Biochemist: The target is a thioredoxin-like fold domain-containing protein from Gammaproteobacteria, possibly a single domain of it: MNVKIMATRECIHRPNLERELNELGVPYELLFVEENPEAVARYVVRHSPTLIVDDRVVFHGQPSEHELRAFFENADAKG

The starting binder is an antibody Fv: VH: EVTLKESGPALVKPTQTLTLTCTFSGFSLSGGIIIFGWIRQPPGKALEWLANILNTDEKFYNPSLKNRLTISKDTSKNQVVLTMTNMDPVDTATYYCARSKNGDNIVWGQGTMVTVSS VL: DIQMTQSPSSLSASVGDRVTITCLASEDIDDYLAWYQQKPGKAPKLLIYAADTLQSGVPSRFSGSGSGTDYTLTISSLQPEDFATYYCQQLEMYPITFGGGTKVEIK

In silico complex, binder last:
């Protein structure tokens, strides 16, 4: 499972998303929009933060902690 | 009970450096993102955000003032410190510290009035 | 930067009136908006966070609504203690910005 966070450097919510993924034990790569224009175009990033799993956008913006937990619990069940 | 209290000088001369301390208590620094901030309000005017520091030590500054501001924390003393250089009479304001937990639950201190005058 | 345009800048109303105050954001802030009440000589007091969530201990006559760029604070039945200045604050992105304030005066 390949997890990416795309965010602007000025995003208030990105640190919370990082902490929530760490608490779930989900490794991720952080890509800043300002330094990754090719990824912005590829994933059509329109919100900060944007969570990408296996090359698909799964959340446009900061999900609730409950939504985030439910997503990764279902992904484990499928895996 | 969450408390925040600002302390520092009430009077500062032009060109001097202002140092303000926010002392906090009544909450845990674990289990989320804690955001400490400073906001000021000149008499009769709107609120202006100055700086934030996260419990992770990440820092953000108002761009119009960023060359003048330094924010830091000392968690062993339960303190957040703002330093503002080259004070001017237009910087006369009430200075507030504030804390947000996980982007919500914002609590403000009582504020401290700082007058900048010769 | 996200600019917050708050209106009206002041209003007068009678006890029992319904009062509405609006904030317009220059871009989508995704419900990351707080409302504050400030009385003279006091710190701002949080009323509403996340656009529509009432802070604990705040009377139920206060409510928040809106989405995207358009947000409203409503006081359903104005009380004498509601004389104050009200501010909105966006928390979507840095720099954090506030509305210019709305002074509510009781007739």
């Amino acid at each position: 499972m390949n997890v990416k966070i795309m965010a602007t450097r000025e995003c208030i919510h990105r640190p919370n998303l990082e902490r929530e993924l760490n608490e779930l034990g989900v490794p991720y790569e952080l890509l800043f929009v300002e330094e990754n224009p090719e990824a912005v175009a590829r994933y059509v990033v329109r919100h900060s933060p944007t969570l990408i799993v296996d090359d698909r956008v799964v959340f446009h913006g900061q999900p609730s902690e409950h939504e985030l937990r439910a997503f990764f619990e279902n992904a484990d069940a499928k895996g | 009970e969450v408390t925040l209290k600002e302390s520092g000088p009430a009077l500062v001369k032009p060109t001097q450096t202002l140092t303000l301390t926010c002392t906090f208590s009544g909450f845990s620094l674990s289990g989320g993102i804690i955001i400490f901030g400073w906001i000021r309000q000149p008499p009769g005017k709107a609120l202006e955000w100055l700086a934030n520091i996260l419990n992770t030590d990440e820092k953000f500054y108002n761009p119009s003032l960023k060359n003048r501001l330094t924010i830091s924390k000392d968690t062993s003393k339960n303190q957040v410190v703002l330093t503002m250089t080259n004070m001017d009479p237009v910087d006369t304001a009430t200075y507030y510290c504030a804390r947000s937990k996980n982007g919500d639950n914002i609590v403000w201190g009582q504020g401290t009035m700082v007058t900048v005058s010769s | 930067d996200i600019q917050m345009t708050q209106s009206p800048s002041s209003l007068s109303a009678s006890v029992g009136d319904r009062v509405t105050i609006t904030c317009l954001a220059s871009e989508d802030i995704d419900d990351y908006l707080a409302w504050y009440q400030q009385k003279p000589g006091k710190a701002p007091k949080l009323l509403i966070y996340a656009a529509d969530t009432l802070q604990s201990g705040v009377p139920s006559r206060f409510s928040g609504s809106g989405s995207g760029t358009d947000y409203t604070l409503t006081i359903s039945s104005l009380q004498p203690e509601d004389f104050a200045t009200y501010y909105c604050q966006q928390l979507e992105m840095y720099p954090i910005t506030f509305g210019g304030g709305t002074k509510v005066e009781i007739k």

Where do they meet?

Structural biologist: At a target loop carrying Glu10 and Ile12, and the adjoining helix with His13, Arg14, Pro15, Asn16 and Arg19. The light-chain CDRs cover the loop and His13, while the heavy-chain CDRs lie farther along the helix. Numbering is sequential in each chain and follows no antibody scheme. Every structure and outcome here is computed, and none is measured.

Biochemist: What happens in a mutant combining heavy-chain Phe60Arg with light-chain Leu91Arg and Ile96Trp?

Structural biologist: It ranks far worse than the start, which we keep. Originally, heavy-chain Phe60 grazes target Arg9 and Arg14, the light-chain Leu91 backbone hydrogen-bonds to target His13, and light-chain Ile96 rests against target Ile12. The mutant cannot be placed reliably. Charge repulsion or crowding by tryptophan could contribute, but no single substitution can be blamed.

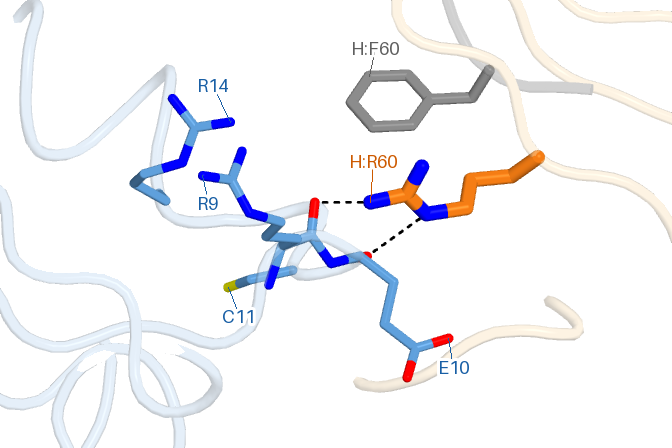
Heavy-chain Phe60Arg near target Arg9, Glu10 and Arg14, with the old side chain gray, the new one orange and target residues blue. These views use one predicted model apiece and draw its polar contacts as dashes; the description keeps to bonds found in a majority of the models.

Biochemist: And heavy-chain Ile33Glu and Phe60Asp with light-chain Leu91Glu?

Structural biologist: Predicted binding is reduced, so the start stays. Heavy-chain Ile33, in CDR-H1, normally nestles against target Pro15, Asn16 and Arg19. Burying a charge there may be costly, though three simultaneous substitutions and an uncertain binding orientation leave the cause open.

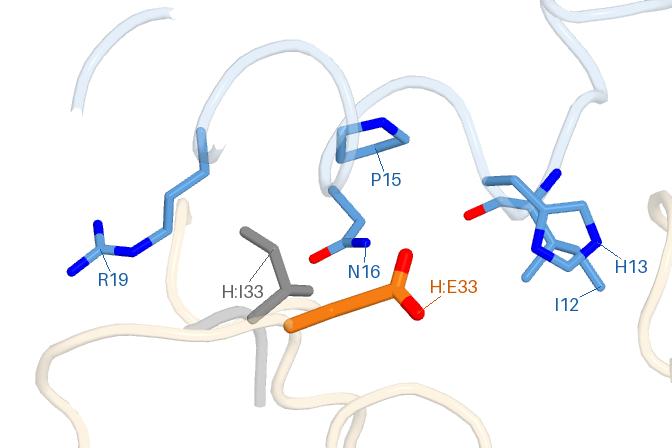
Heavy-chain Ile33Glu, superimposed on the earlier pose, with target Pro15, Asn16 and Arg19.

Biochemist: What does heavy-chain Asn102Arg do in CDR-H3?

Structural biologist: It leaves predicted binding essentially unchanged and is not adopted. The asparagine only brushes target Asn16. The longer arginine lies against target Asn16 and Gln62, forms a salt bridge with Glu20 and hydrogen-bonds to the Pro63 backbone. However, hydrogen bonds from heavy-chain Gly32 to target Arg19 and from light-chain Glu92 to target His13 disappear, perhaps cancelling the gain.

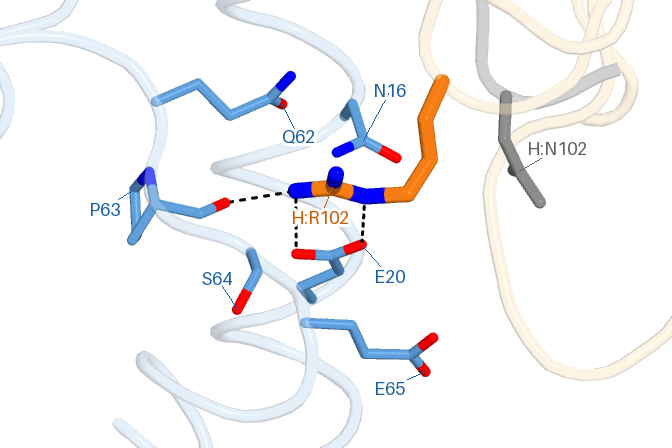
Heavy-chain Asn102Arg with target Asn16, Glu20, Gln62 and Pro63.

Biochemist: How about light-chain Asp30Tyr, in CDR-L1?

Structural biologist: Predicted binding is improved, making this the best design so far. The aspartate has no persistent partner, whereas tyrosine packs against target His47, which also gains a hydrogen bond from light-chain Glu92. The aromatic ring probably extends the interface to a surface the short aspartate cannot cover.

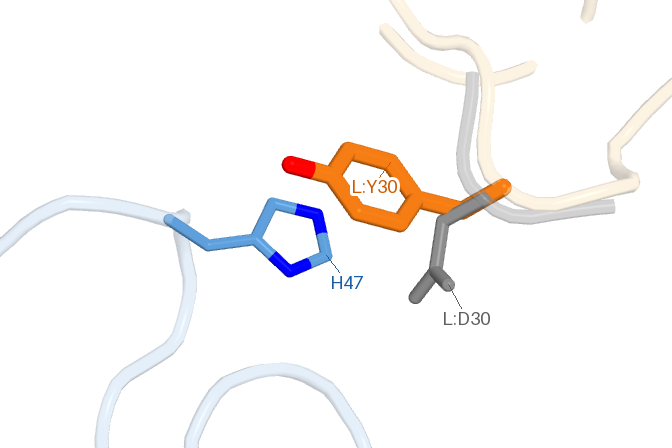
Light-chain Asp30Tyr with target His47.

Biochemist: With that in place, what about light-chain Tyr32His?

Structural biologist: It is predicted to destabilize the complex greatly, so tyrosine stays. Tyrosine leans on target His13. Histidine keeps that contact and adds hydrogen bonds to target His13 and the Ser48 backbone, but the antibody shifts. Despite new contacts with target Thr8 and Asn16, heavy-chain Ile33 and Leu54 leave target Pro15, and heavy-chain Glu58 loses its salt bridge to target Arg14. The local gains seem to cost more valuable contacts elsewhere.

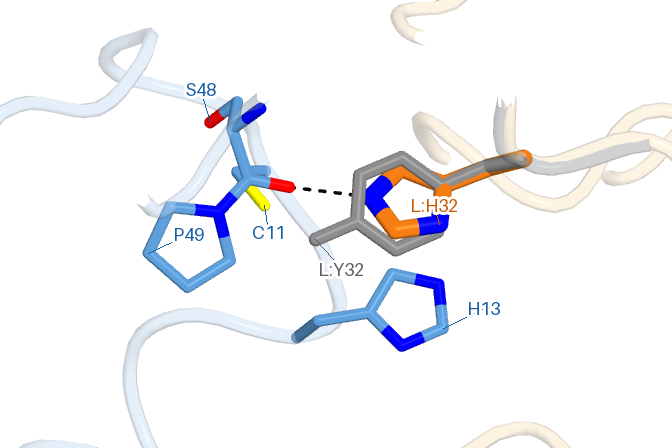
Light-chain Tyr32His with target His13 and Ser48, the old binder superimposed on the new pose.

Biochemist: What comes of light-chain Ile96Leu, in CDR-L3?

Structural biologist: That mutant ranks far worse and is dropped. Isoleucine sits against target Ile12, and with leucine no dependable arrangement of the complex emerges. Both are hydrophobic and equal in size, so I infer that where the side chain branches matters here.

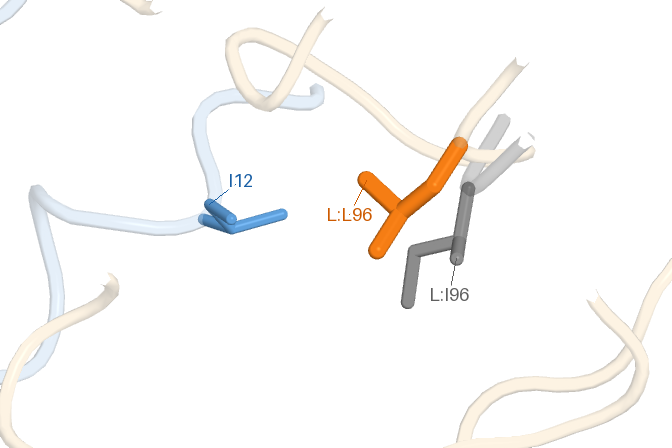
Light-chain Ile96Leu with target Ile12.

Biochemist: And light-chain Leu91Pro, in the same loop?

Structural biologist: Predicted binding is sharply reduced, and leucine remains. Its hydrogen bond to target His13 comes from the backbone. Proline lacks an amide hydrogen and restricts backbone geometry, so it may distort this loop, although the mutant's placement is too uncertain to show that.

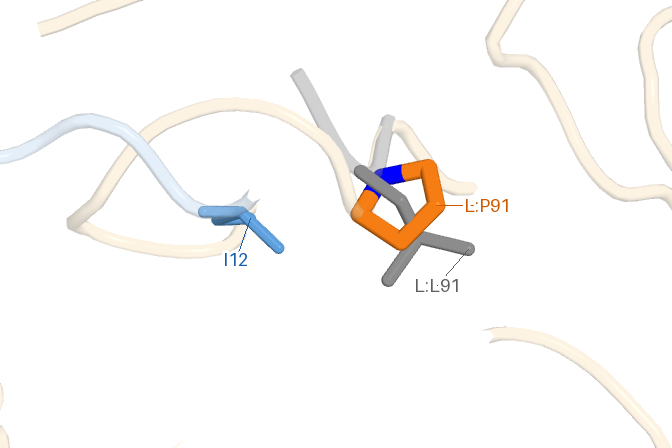
Light-chain Leu91Pro, overlaid on the earlier pose, with target Ile12.

Biochemist: What about its neighbour, light-chain Glu92Asp?

Structural biologist: It ranks about level with the best design so far, which we retain. Glutamate hydrogen-bonds to target His47; the shorter aspartate instead shows a backbone-to-backbone hydrogen bond with target Ile12. The charge is preserved, and the exchange appears roughly even.

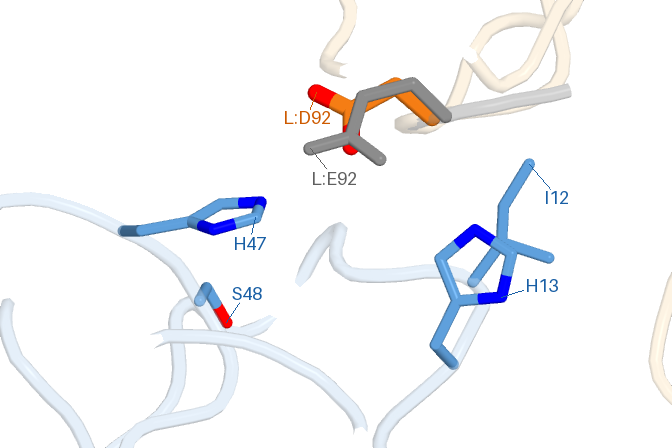
Light-chain Glu92Asp with target Ile12, His13 and His47.

Biochemist: Suppose heavy-chain Glu58Ala comes with light-chain Tyr32Met and Tyr94Asn?

Structural biologist: Together they are predicted to destabilize the complex severely, and none is kept. Heavy-chain Glu58 normally pairs with target Arg14, and light-chain Tyr32 contacts target His13. Light-chain Tyr94 covers target Glu10 and Ile12 while sharing a backbone hydrogen bond with Glu10. Losing a charge and both rings plausibly removes too much support, but there is no trustworthy model of this complex, and the effects cannot be separated.

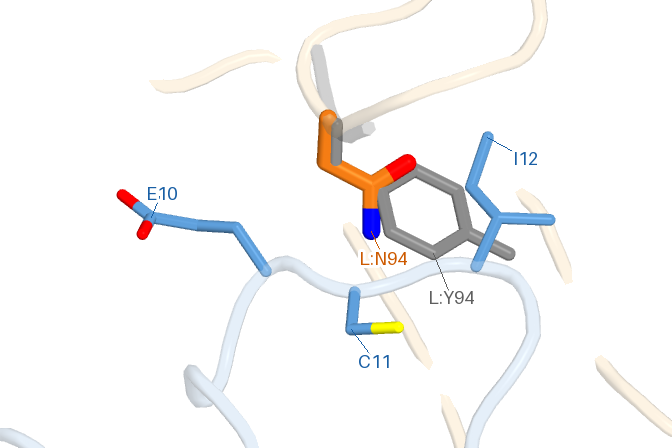
Light-chain Tyr94Asn, overlaid on the earlier pose, with target Glu10, Cys11 and Ile12.

Biochemist: How does heavy-chain Phe60Tyr fare, in CDR-H2?

Structural biologist: Predicted binding is about the same, so phenylalanine stays. It only skims target Arg9 and Arg14, while tyrosine hydrogen-bonds to Arg14. That bond may do little more than replace interactions with water.

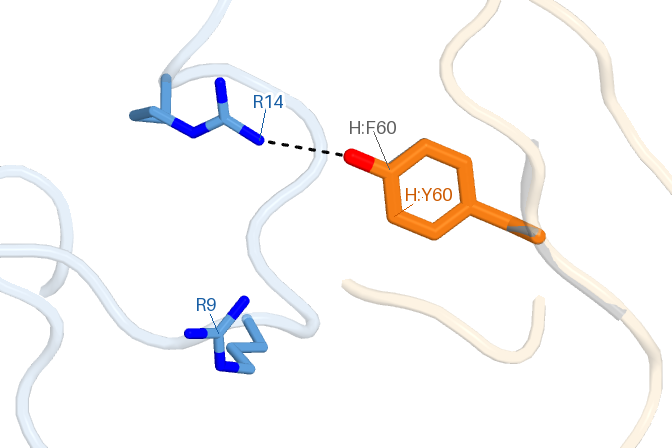
Heavy-chain Phe60Tyr with target Arg9 and Arg14.

Biochemist: And light-chain Tyr32Glu?

Structural biologist: It ranks far worse and is set aside. The ring against target His13 gives way to a flexible, charged side chain, and the binding mode becomes uncertain. Taken with the histidine mutant, this suggests that the position needs tyrosine's broad aromatic surface.

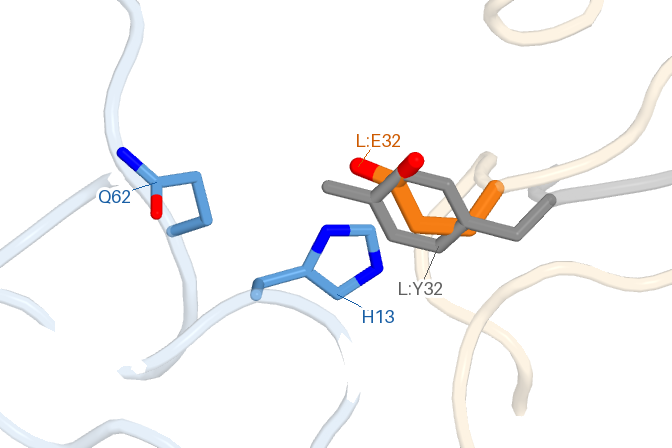
Light-chain Tyr32Glu with target His13 and Gln62.

Biochemist: What does heavy-chain Asn55Asp do, in CDR-H2?

Structural biologist: It is predicted to stabilize the complex greatly and becomes the best design so far, alongside light-chain Tyr30. Asparagine makes no lasting target contact, but aspartate forms a salt bridge with target Arg19. The two side chains are nearly the same shape, so the gain probably comes from placing a negative charge beside that arginine without adding bulk.

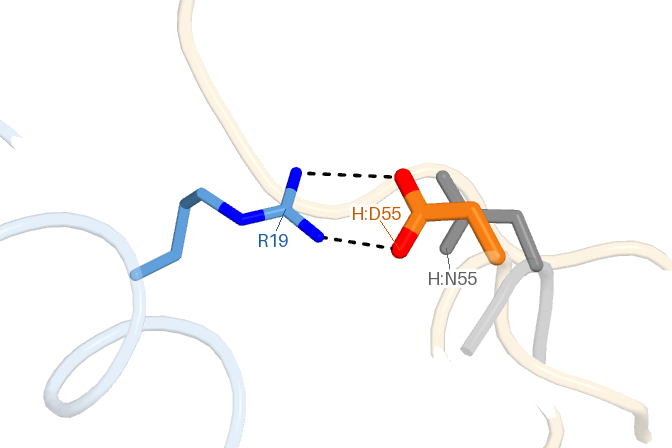
Heavy-chain Asn55Asp with target Arg19.

Biochemist: And next door, heavy-chain Thr56Asn?

Structural biologist: Predicted binding is effectively unchanged, and the substitution is not taken up. Threonine lightly touches target Arg19, and asparagine has similarly faint contact with Arg19 and Pro15. Heavy-chain Asn102 gains a hydrogen bond to target Asn16, with no evident benefit.

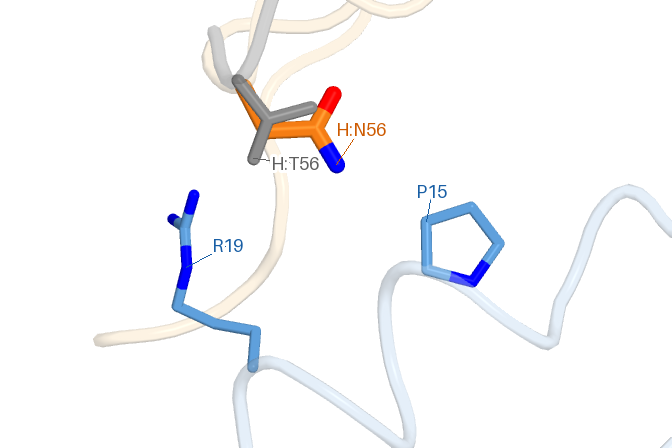
Heavy-chain Thr56Asn with target Pro15 and Arg19.

Biochemist: What happens with light-chain Leu91His?

Structural biologist: Predicted binding is greatly reduced, so we keep leucine. The backbone hydrogen bond to target His13 survives, but heavy-chain Asp55 loses its salt bridge with target Arg19. That loss could account for the drop, though the contacts do not explain how the substitution causes it.

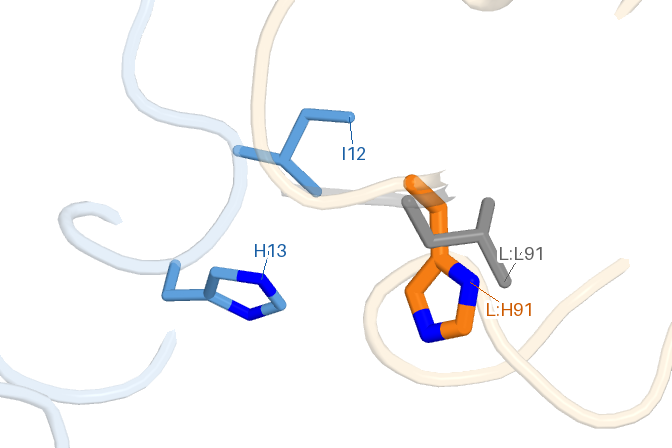
Light-chain Leu91His with target Ile12 and His13.

Biochemist: What if heavy-chain Thr56Asn and Asn102Arg are combined with light-chain Glu92Asp?

Structural biologist: The mutant ranks better, and all three enter the best design so far. Heavy-chain Arg102 keeps the asparagine's contact with target Asn16 and adds a salt bridge to Glu20, while heavy-chain Asn56 remains peripheral. Light-chain Asp92 retains the backbone bond to target Ile12 that glutamate also makes in this background, but gives up the bond to His47. Each substitution was neutral alone, two of them in earlier backgrounds, so the credit belongs to the combination.

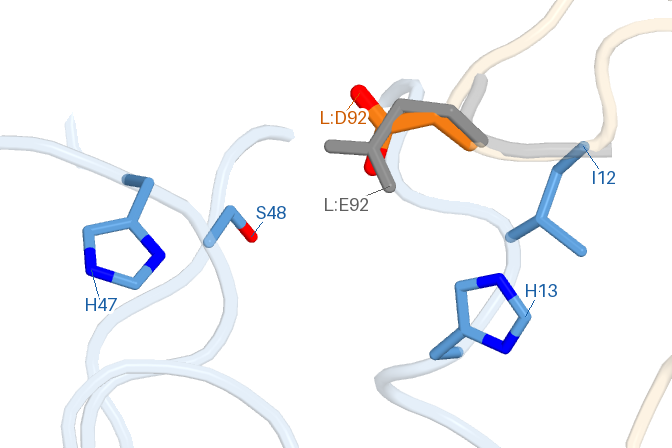
Light-chain Glu92Asp with target Ile12, His13, His47 and Ser48.

Biochemist: How about heavy-chain Gly31Lys, in CDR-H1?

Structural biologist: The ranking hardly moves, and glycine stays. Glycine scarcely reaches target Glu23. Lysine lies against it but also approaches the positive charge of target Arg69, so repulsion may offset the added contact.

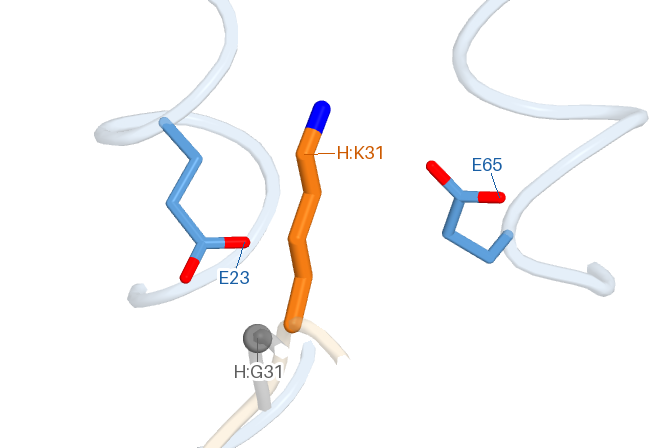
Heavy-chain Gly31Lys with target Glu23 and Glu65.

Biochemist: And light-chain Leu91His in the present background?

Structural biologist: This time predicted binding is roughly unchanged, and leucine is retained. The backbone bond to target His13 persists. Heavy-chain Arg102 trades its salt bridge with target Glu20 for packing against His13 and Gln62. Heavy-chain Asp55 now keeps its salt bridge, which may explain why the same substitution is tolerated here.

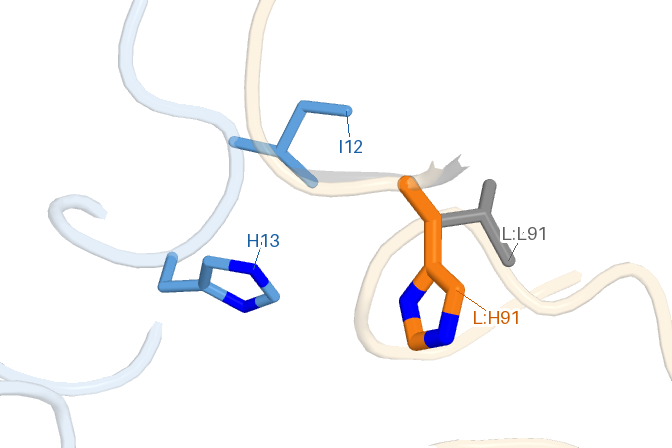
Light-chain Leu91His beside target Ile12 and His13.

Biochemist: Which design is best overall?

Structural biologist: The one with heavy-chain Asn55Asp, Thr56Asn and Asn102Arg plus light-chain Asp30Tyr and Glu92Asp. It ranks far better than the start, and its interface is predicted with confidence: VH: EVTLKESGPALVKPTQTLTLTCTFSGFSLSGGIIIFGWIRQPPGKALEWLANILDNDEKFYNPSLKNRLTISKDTSKNQVVLTMTNMDPVDTATYYCARSKRGDNIVWGQGTMVTVSS VL: DIQMTQSPSSLSASVGDRVTITCLASEDIYDYLAWYQQKPGKAPKLLIYAADTLQSGVPSRFSGSGSGTDYTLTISSLQPEDFATYYCQQLDMYPITFGGGTKVEIK

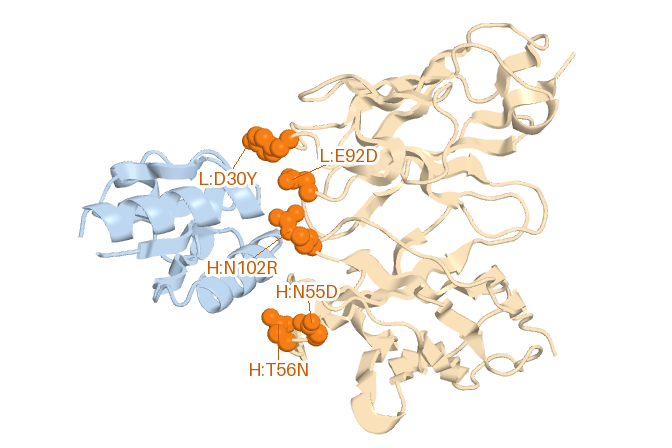
The whole final complex, with the target pale blue, the binder pale orange and side chains that differ from the start as orange spheres.

Biochemist: So what does this target want from a binder?

Structural biologist: Along the target helix, the predictions favor complementary charges: above all heavy-chain Asp55 facing target Arg19, with heavy-chain Glu58 facing target Arg14. Heavy-chain Arg102 reaches target Glu20, though its benefit appears only in combination. Hydrophobic heavy-chain Ile33 and Leu54 cover target Pro15.

On the light-chain side, they favor tyrosines at 30, 32 and 94, against target His47, His13 and the Glu10–Ile12 loop respectively, and isoleucine at 96 against target Ile12. Light-chain positions 91 and 92 supply backbone hydrogen bonds.

They disfavor proline at light-chain 91, histidine or glutamate at light-chain 32, and even leucine at light-chain 96, while histidine at light-chain 91 is risky depending on its background. Extra hydrogen bonds alone bring little predicted gain, so the favored additions are packing and charge pairs that leave the main contacts of both chains in place.